# Shaping a nanobody against S. pombe CTO1 family protein C17G9.12c

The starting design was a 118-residue nanobody that laid its CDR2 and framework along a helical face of Schizosaccharomyces pombe CTO1 family protein C17G9.12c, while CDR3 reached into a pocket of aromatic and acidic residues.

Target: MLYIVDFDETITTYDTIHLLAEAVNKPEEWSVISDKYWQEYLAWREALPHSTTLTSYLPLLGGSRYLEEASIKRIEKSQYFSGLSEGALDNIVQLITLRAGFVEFINALVPDLRVSKTIFHVLSVNWSARVIEQTLLHHTDLTADLLCVHANDFDFDTSTNTTNGRILARNASSLLMNSTDKVREFRRIVQTDAVSSPLNVVYIGDSPTDFGCLQISPISILMRSNQKYYDILSRFEDVQLVDISEFPVQKAVPGKKIIYTCSDWCAIQKAFLA

Starting nanobody: EVQLVESGGGLVQPGGSLRLSCAASGFTVSSNYMSWVRQAPGKGLEWIGRIYTSGSTSYNPSLKSLVTISRDNSKNTLYLQMNSLRAEDTATYYCARSQWYRHGSDYWGQGTTVTVSS

Folding the sequences together gives this model.
Amino acid sequence: MLYIVDFDETITTYDTIHLLAEAVNKPEEWSVISDKYWQEYLAWREALPHSTTLTSYLPLLGGSRYLEEASIKRIEKSQYFSGLSEGALDNIVQLITLRAGFVEFINALVPDLRVSKTIFHVLSVNWSARVIEQTLLHHTDLTADLLCVHANDFDFDTSTNTTNGRILARNASSLLMNSTDKVREFRRIVQTDAVSSPLNVVYIGDSPTDFGCLQISPISILMRSNQKYYDILSRFEDVQLVDISEFPVQKAVPGKKIIYTCSDWCAIQKAFLA
Amino acid sequence: EVQLVESGGGLVQPGGSLRLSCAASGFTVSSNYMSWVRQAPGKGLEWIGRIYTSGSTSYNPSLKSLVTISRDNSKNTLYLQMNSLRAEDTATYYCARSQWYRHGSDYWGQGTTVTVSS
């Protein structure tokens, strides 16, 4: 099995990006940046037309690129994330809690990961691949050689061992900012690993940034972090939502993409790892 | 379950004051960024202001002198104090849990309507 998994509110209980900004502890400077993004997001969100299919909805999500790029540019221009130490990042890891059943699930996979029967990737729009890696290494039996994180990351000034204010792509061809970017990198991961081994692909995510990957993955799982996201998908004519306890569905409805749903990792383990 | 319930709307005379409430359940208000947003009839969404986890507030510059955002952590409730109300302040007022840079992750209440009329 090739697992490609979102981080925030899929592996973690809560969104973690705000913890990165809070570690800098410059709330007035942050509010200038964050409020501008929020205003641009509100305008973009209001202008979205209604969609009756996931297929028609996904290009609209991709239309957010300009506001995501503008926000990253404002962050870099202001140097907001400059001077952040490894110790400050380590403090963030200690604030992160994992969703129920994840530790048990991933630790059950470790024997198969070591012999390449299974492969595990994280694919995230988060700004710190380092925080993702350290969170997983701290809480699980994963070792660095068994884990690959595709996300954004803070660039470090090696002379000071602190961040230099830039946000760069890590294990990705360019910055990961929206659903379209995740689809791009999902395809790169599958192409790379399909050359080395024919594995079934599972994508697991919770939010609209995952919807592109949920459409194209052979096996797709929505982690129900928020009823709003379930409701969005349930309205689409080309989507069939199925509780993970019914995996594998023997007969799909023609013209619909099956997306399995669950509330925790215990349900995934029961369905996949018996 | 995450729930946001706005209250305190109604009819008020020009020059009047009003305090809106947003009762939250299923999450902790003080651990999230919370926003007030309004929509006048036939108009787009207008951001009013935000309160951060630190307790710091920020406001739309055009409204800054007229509004104050606060919270009561013991009641898990967000407030919007509005003063010197005008006819153009007639709108539906929403509280929202504003997610960071994740699309569609924002959560909204049903809103409460304020009518400023003599």

Numbering runs sequentially along each chain, without an antibody scheme. All structures and outcomes here reflect a prediction model's view of the interface, not lab measurements.

The binder's W47 and W108 flanked target W38. Binder R102 formed salt bridges with target E9, D15 and D206, and binder D106 paired with target R45 and K228. Each mutant was made from the best design so far, called the parent.

## CDR3 beside target S64 and E68

The mutant combining N to H at position 32, Q to H at position 99 and H to T at position 103 was predicted to bind far less tightly than the parent. Of the original residues, only H103 had engaged the target appreciably, hydrogen bonding to its S64 and E68. The mutant could not be placed reliably, so its contacts offered no explanation.

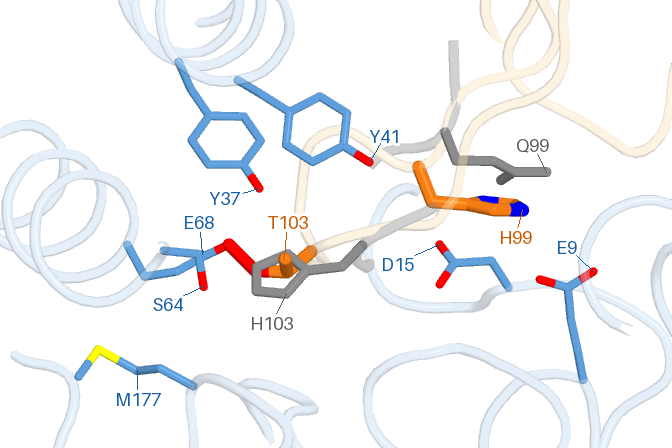
H to T at 103 and Q to H at 99 (old side chains gray, new orange), with target D15, S64 and E68 in blue. Here and below, any dashes link polar atoms that lie close in one sampled model; the text counts only contacts that most of the models share.

T to S at position 53 with H to T at position 103 produced about equivalent predicted binding, and the parent stayed. S53 kept the hydrogen bond to target E22, and T103 kept those to target S64 and E68. A small hydroxyl group could apparently stand in for the imidazole.

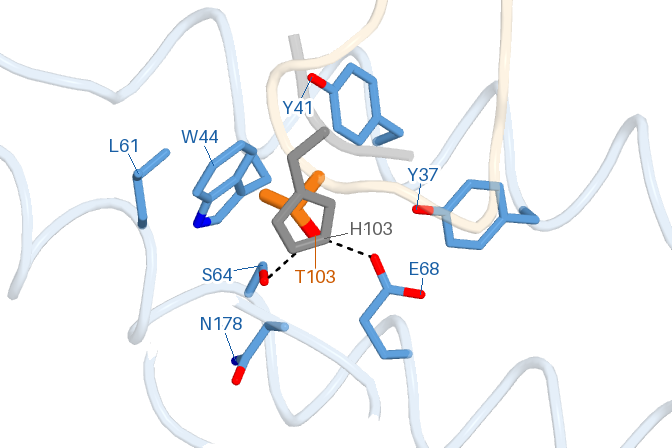
H to T at 103, with target W44, S64 and E68.

With H to S at position 103 alone, the modelled complex formed about as readily. Serine also bonded to target S64 and E68 and added Y37, while binder Y101 lost its hold on target Y37 and S71. Gain and loss may have cancelled, and serine was not kept.

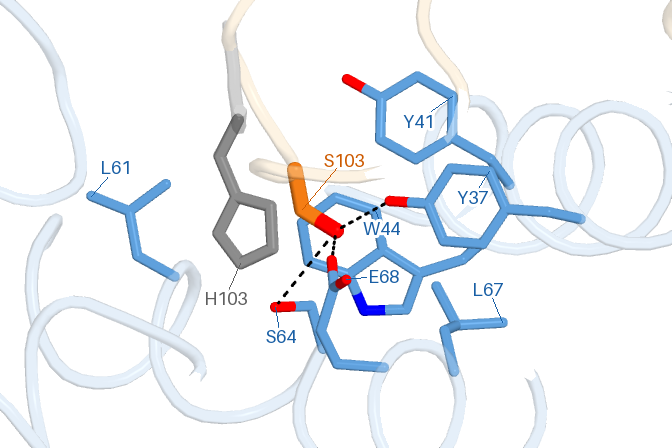
H to S at 103, with target Y37, S64 and E68.

Pairing S to H at position 98 with H to T at position 103 greatly destabilized the predicted complex. S98 had touched only target W38, whereas histidine also reached Y37 and Y41. Binder D106 came off target W38, and binder R50 lost its salt bridge to target D35, suggesting that the ring crowded a snug region.

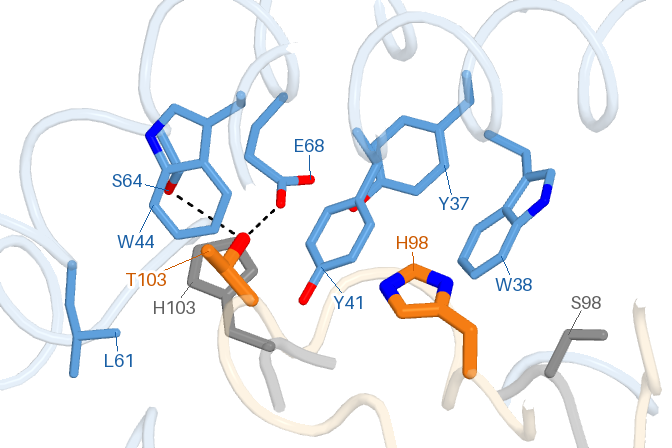
H to T at 103 and S to H at 98, with target Y37, W38 and Y41.

## The CDR3 tip around target W127

The mutant with Y to M at position 101 and H to T at position 103 was predicted to bind more tightly, and became the parent. Methionine gave up the tyrosine's contacts with target W30, Y37 and S71, lying against E68 and W127. T103 preserved the histidine's hydrogen bonds and nestled against target Y41 and W44. The smaller pair may have seated the loop more comfortably, though neither was tested alone.

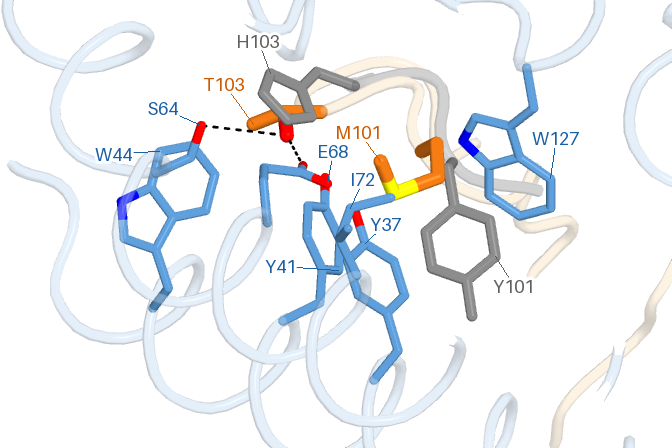
Y to M at 101 and H to T at 103, with target W44, E68 and W127.

N to Y at position 32 plus M to Y at position 101 gave roughly equivalent computed binding. Unlike the idle asparagine, Y32 reached target E9, Y14 and D15. Y101 left target E68, stayed on W127 and hydrogen bonded to D8 and D15. New polar contacts may merely have repaid the cost of displacing water, and neither substitution was retained.

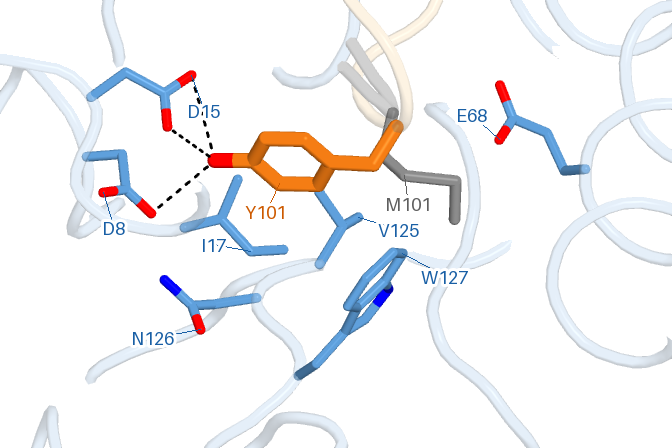
M to Y at 101, with target D8, D15 and W127.

Upon W to Y at position 100 and M to W at position 101, the modelled complex formed more readily, and both were carried forward. Y100 kept the tryptophan's packing against target W30, S34, Y37 and W127 and added a hydrogen bond to S71. W101 traded target E68 for I17 while staying on W127, plausibly a better setting for a hydrophobic side chain.

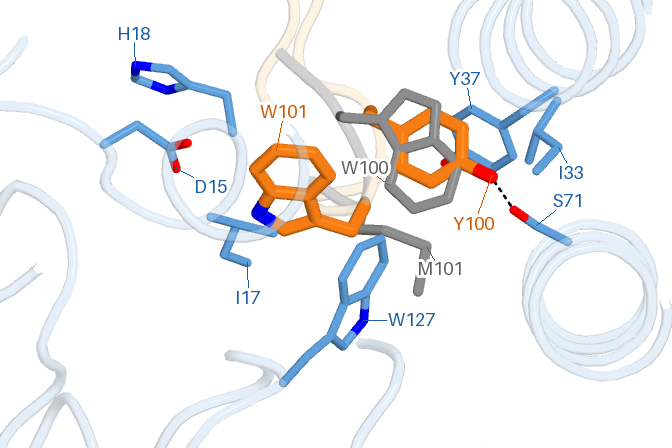
W to Y at 100 and M to W at 101, with target I17, S71 and W127.

## CDR3 between the aromatic wall and the acidic loops

Together, Y to W at position 100, W to Y at position 101 and S to K at position 105 severely destabilized the predicted complex. In the parent, both rings had leaned on target W127, and the backbone of binder S105 had bonded to target Y229. No dependable arrangement emerged for the mutant, leaving the cause unclear.

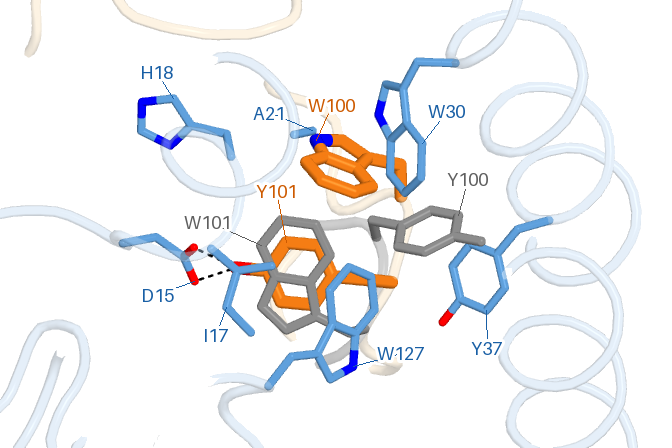
W to Y at 101 and Y to W at 100, with target I17, W30 and W127.

The mutant carrying Y to W at position 100 and W to K at position 101 was expected to bind much less tightly. W100 packed broadly but lacked the hydrogen bond to target S71, and K101 touched target I17 and W127 just as tryptophan had. Since earlier parents tolerated W100, a charge among hydrophobic neighbors seemed the likelier problem.

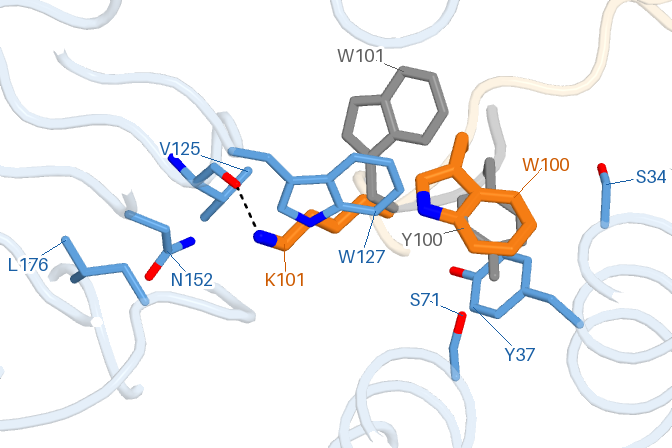
W to K at 101 and Y to W at 100, with target Y37, S71 and W127.

Y to F at position 100 with W to Y at position 101 produced similar predicted binding, so the parent remained. F100 lost the bond to target S71 but extended its packing to I17 and H18. Y101 left target W127 for D15 and V125. The hydroxyl at 100 thus looked dispensable in this pairing.

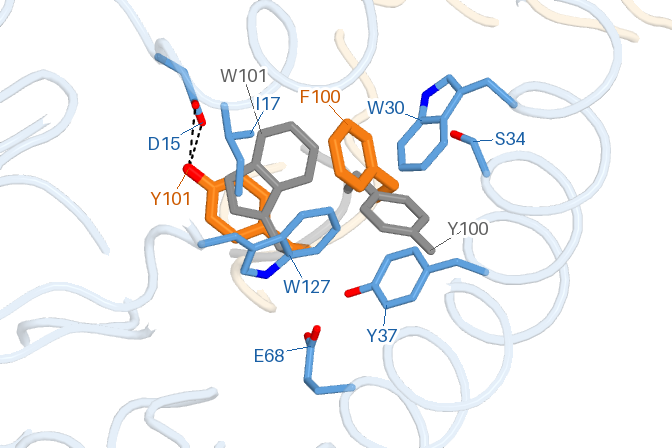
Y to F at 100 and W to Y at 101, with target D15, I17 and W127.

After Y to S at position 100, R to Y at position 102 and S to K at position 105, the modelled complex formed about as readily, and the parent was kept. S100 shifted to target W38 and Y41. Y102 gave up the arginine's salt bridges, bonding to target D15 and resting on I17, V125 and T209. K105 took over the bridges to target E9 and D206, which suggested that the positive charge could come from another loop position.

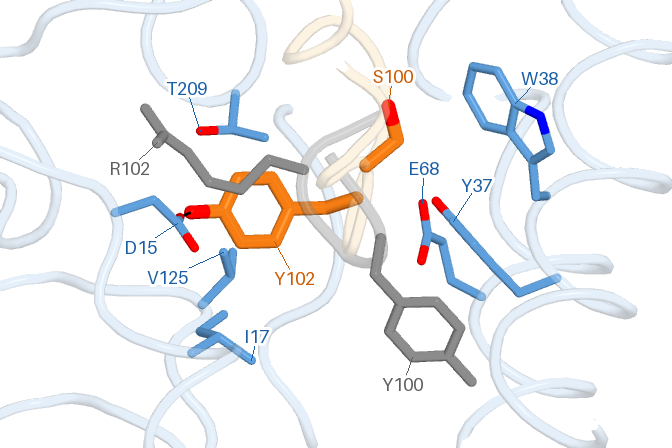
R to Y at 102 and Y to S at 100, with target D15, W38 and V125.

The computed outcome of Y to W at position 100, W to Y at position 101 and S to A at position 105 was a less stable complex. Y101 took the aromatic site that Y100 had held, and W100 ended up against target E9 and D15, probably a poor home for an indole. A105 retained the backbone bond to target Y229. The setback was milder than when the same rings accompanied K105.

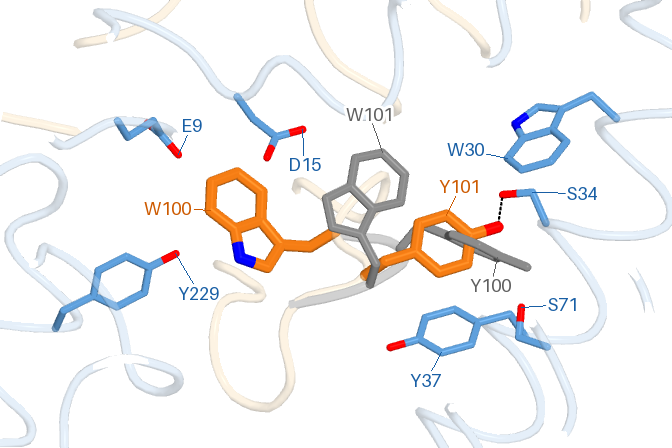
W to Y at 101 and Y to W at 100, with target E9, D15 and W30.

## CDR2 and CDR3 along the target's helices

The mutant with S to K at position 54 and S to D at position 98 was predicted to bind more tightly and became the parent. S54 had only grazed target P27, while lysine lay against E22. D98 stayed on target W38, and binder R50 regained its salt bridge to target D35. Lysine near an acidic surface may have helped, but the two effects were not separated.

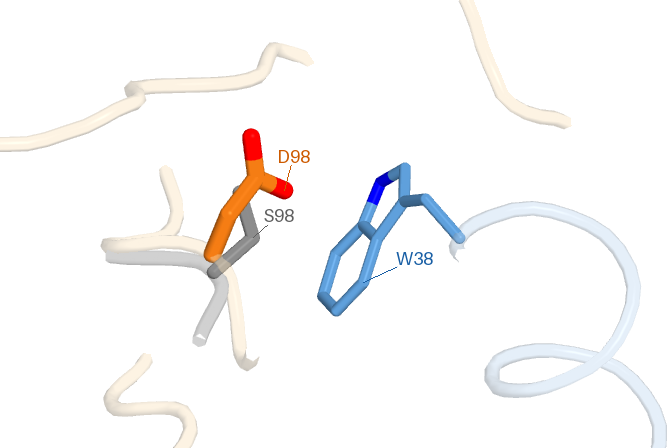
S to D at 98, with target W38.

A broader mutant combined S to R at position 56, Y to V at position 100, W to A at position 101, R to H at position 102 and S to K at position 105. It produced tighter predicted binding, and the whole set was kept. Where serine had hardly reached target P27, R56 lay against it and formed a salt bridge with target E28.

V100 and A101 kept reduced footprints, on target W30 and S34 and on W127 respectively. H102 abandoned the arginine's salt bridges for backbone-mediated bonds with target Y37, E68 and V125, while K105 paired with target D15. Better charge placement may have outweighed the lost aromatic packing, though no single substitution could be credited.

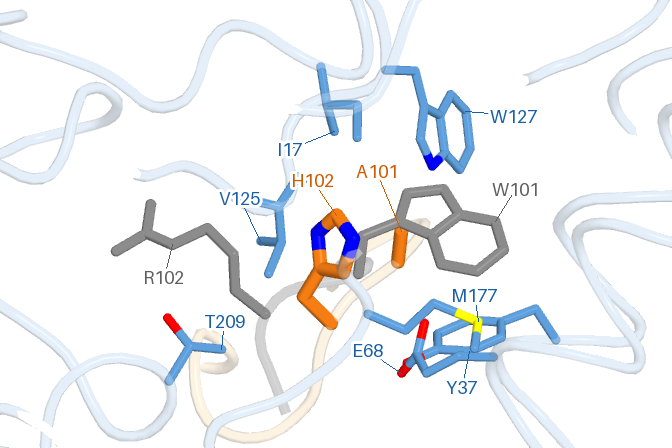
R to H at 102 and W to A at 101, with target E68, V125 and W127.

## The CDR3 base near target N226

Upon Y to Q at position 107, the modelled complex formed about as readily. Packing against target N226 and K228 gave way to a hydrogen bond with N226, apparently an even trade, and tyrosine stayed.

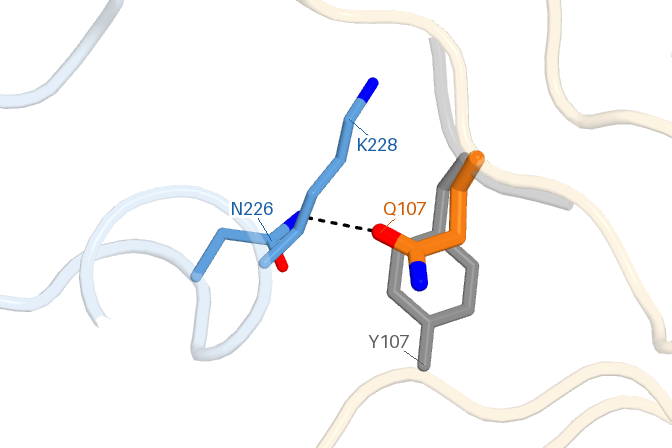
Y to Q at 107, with target N226 and K228.

## The whole interface

The best design carried K54, R56, D98, V100, A101, H102, T103 and K105, and was predicted to bind far better than the start.

Its sequence: EVQLVESGGGLVQPGGSLRLSCAASGFTVSSNYMSWVRQAPGKGLEWIGRIYTKGRTSYNPSLKSLVTISRDNSKNTLYLQMNSLRAEDTATYYCARDQVAHTGKDYWGQGTTVTVSS

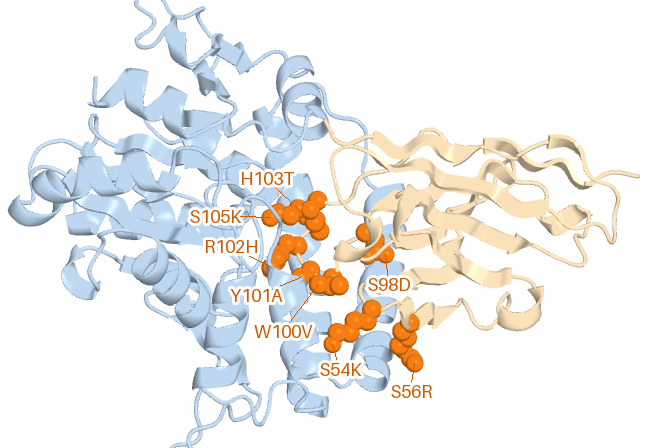
The final complex, target pale blue and binder pale orange, with side chains that differ from the start as orange spheres.

The favored designs shared a core that was never varied. Binder W47 and W108 covered target W38 and L42, binder R50, Y52 and S58 gathered around target D35, and binder D106 paired with target R45 and K228.

Around it, the predictions favored a compact residue at 98, a small hydroxyl side chain at 103, and uncharged, mostly hydrophobic residues at 100 and 101, which did not have to be large. They also favored combinations with basic CDR2 residues near target E22 and E28, and a positive charge at 102 or 105 facing the acidic loops. They argued against a ring at 98, lysine at 101, and W100 with Y101 when S105 was also replaced. The CDR3 tip rearranged readily in these models, so its residues were best judged as a set.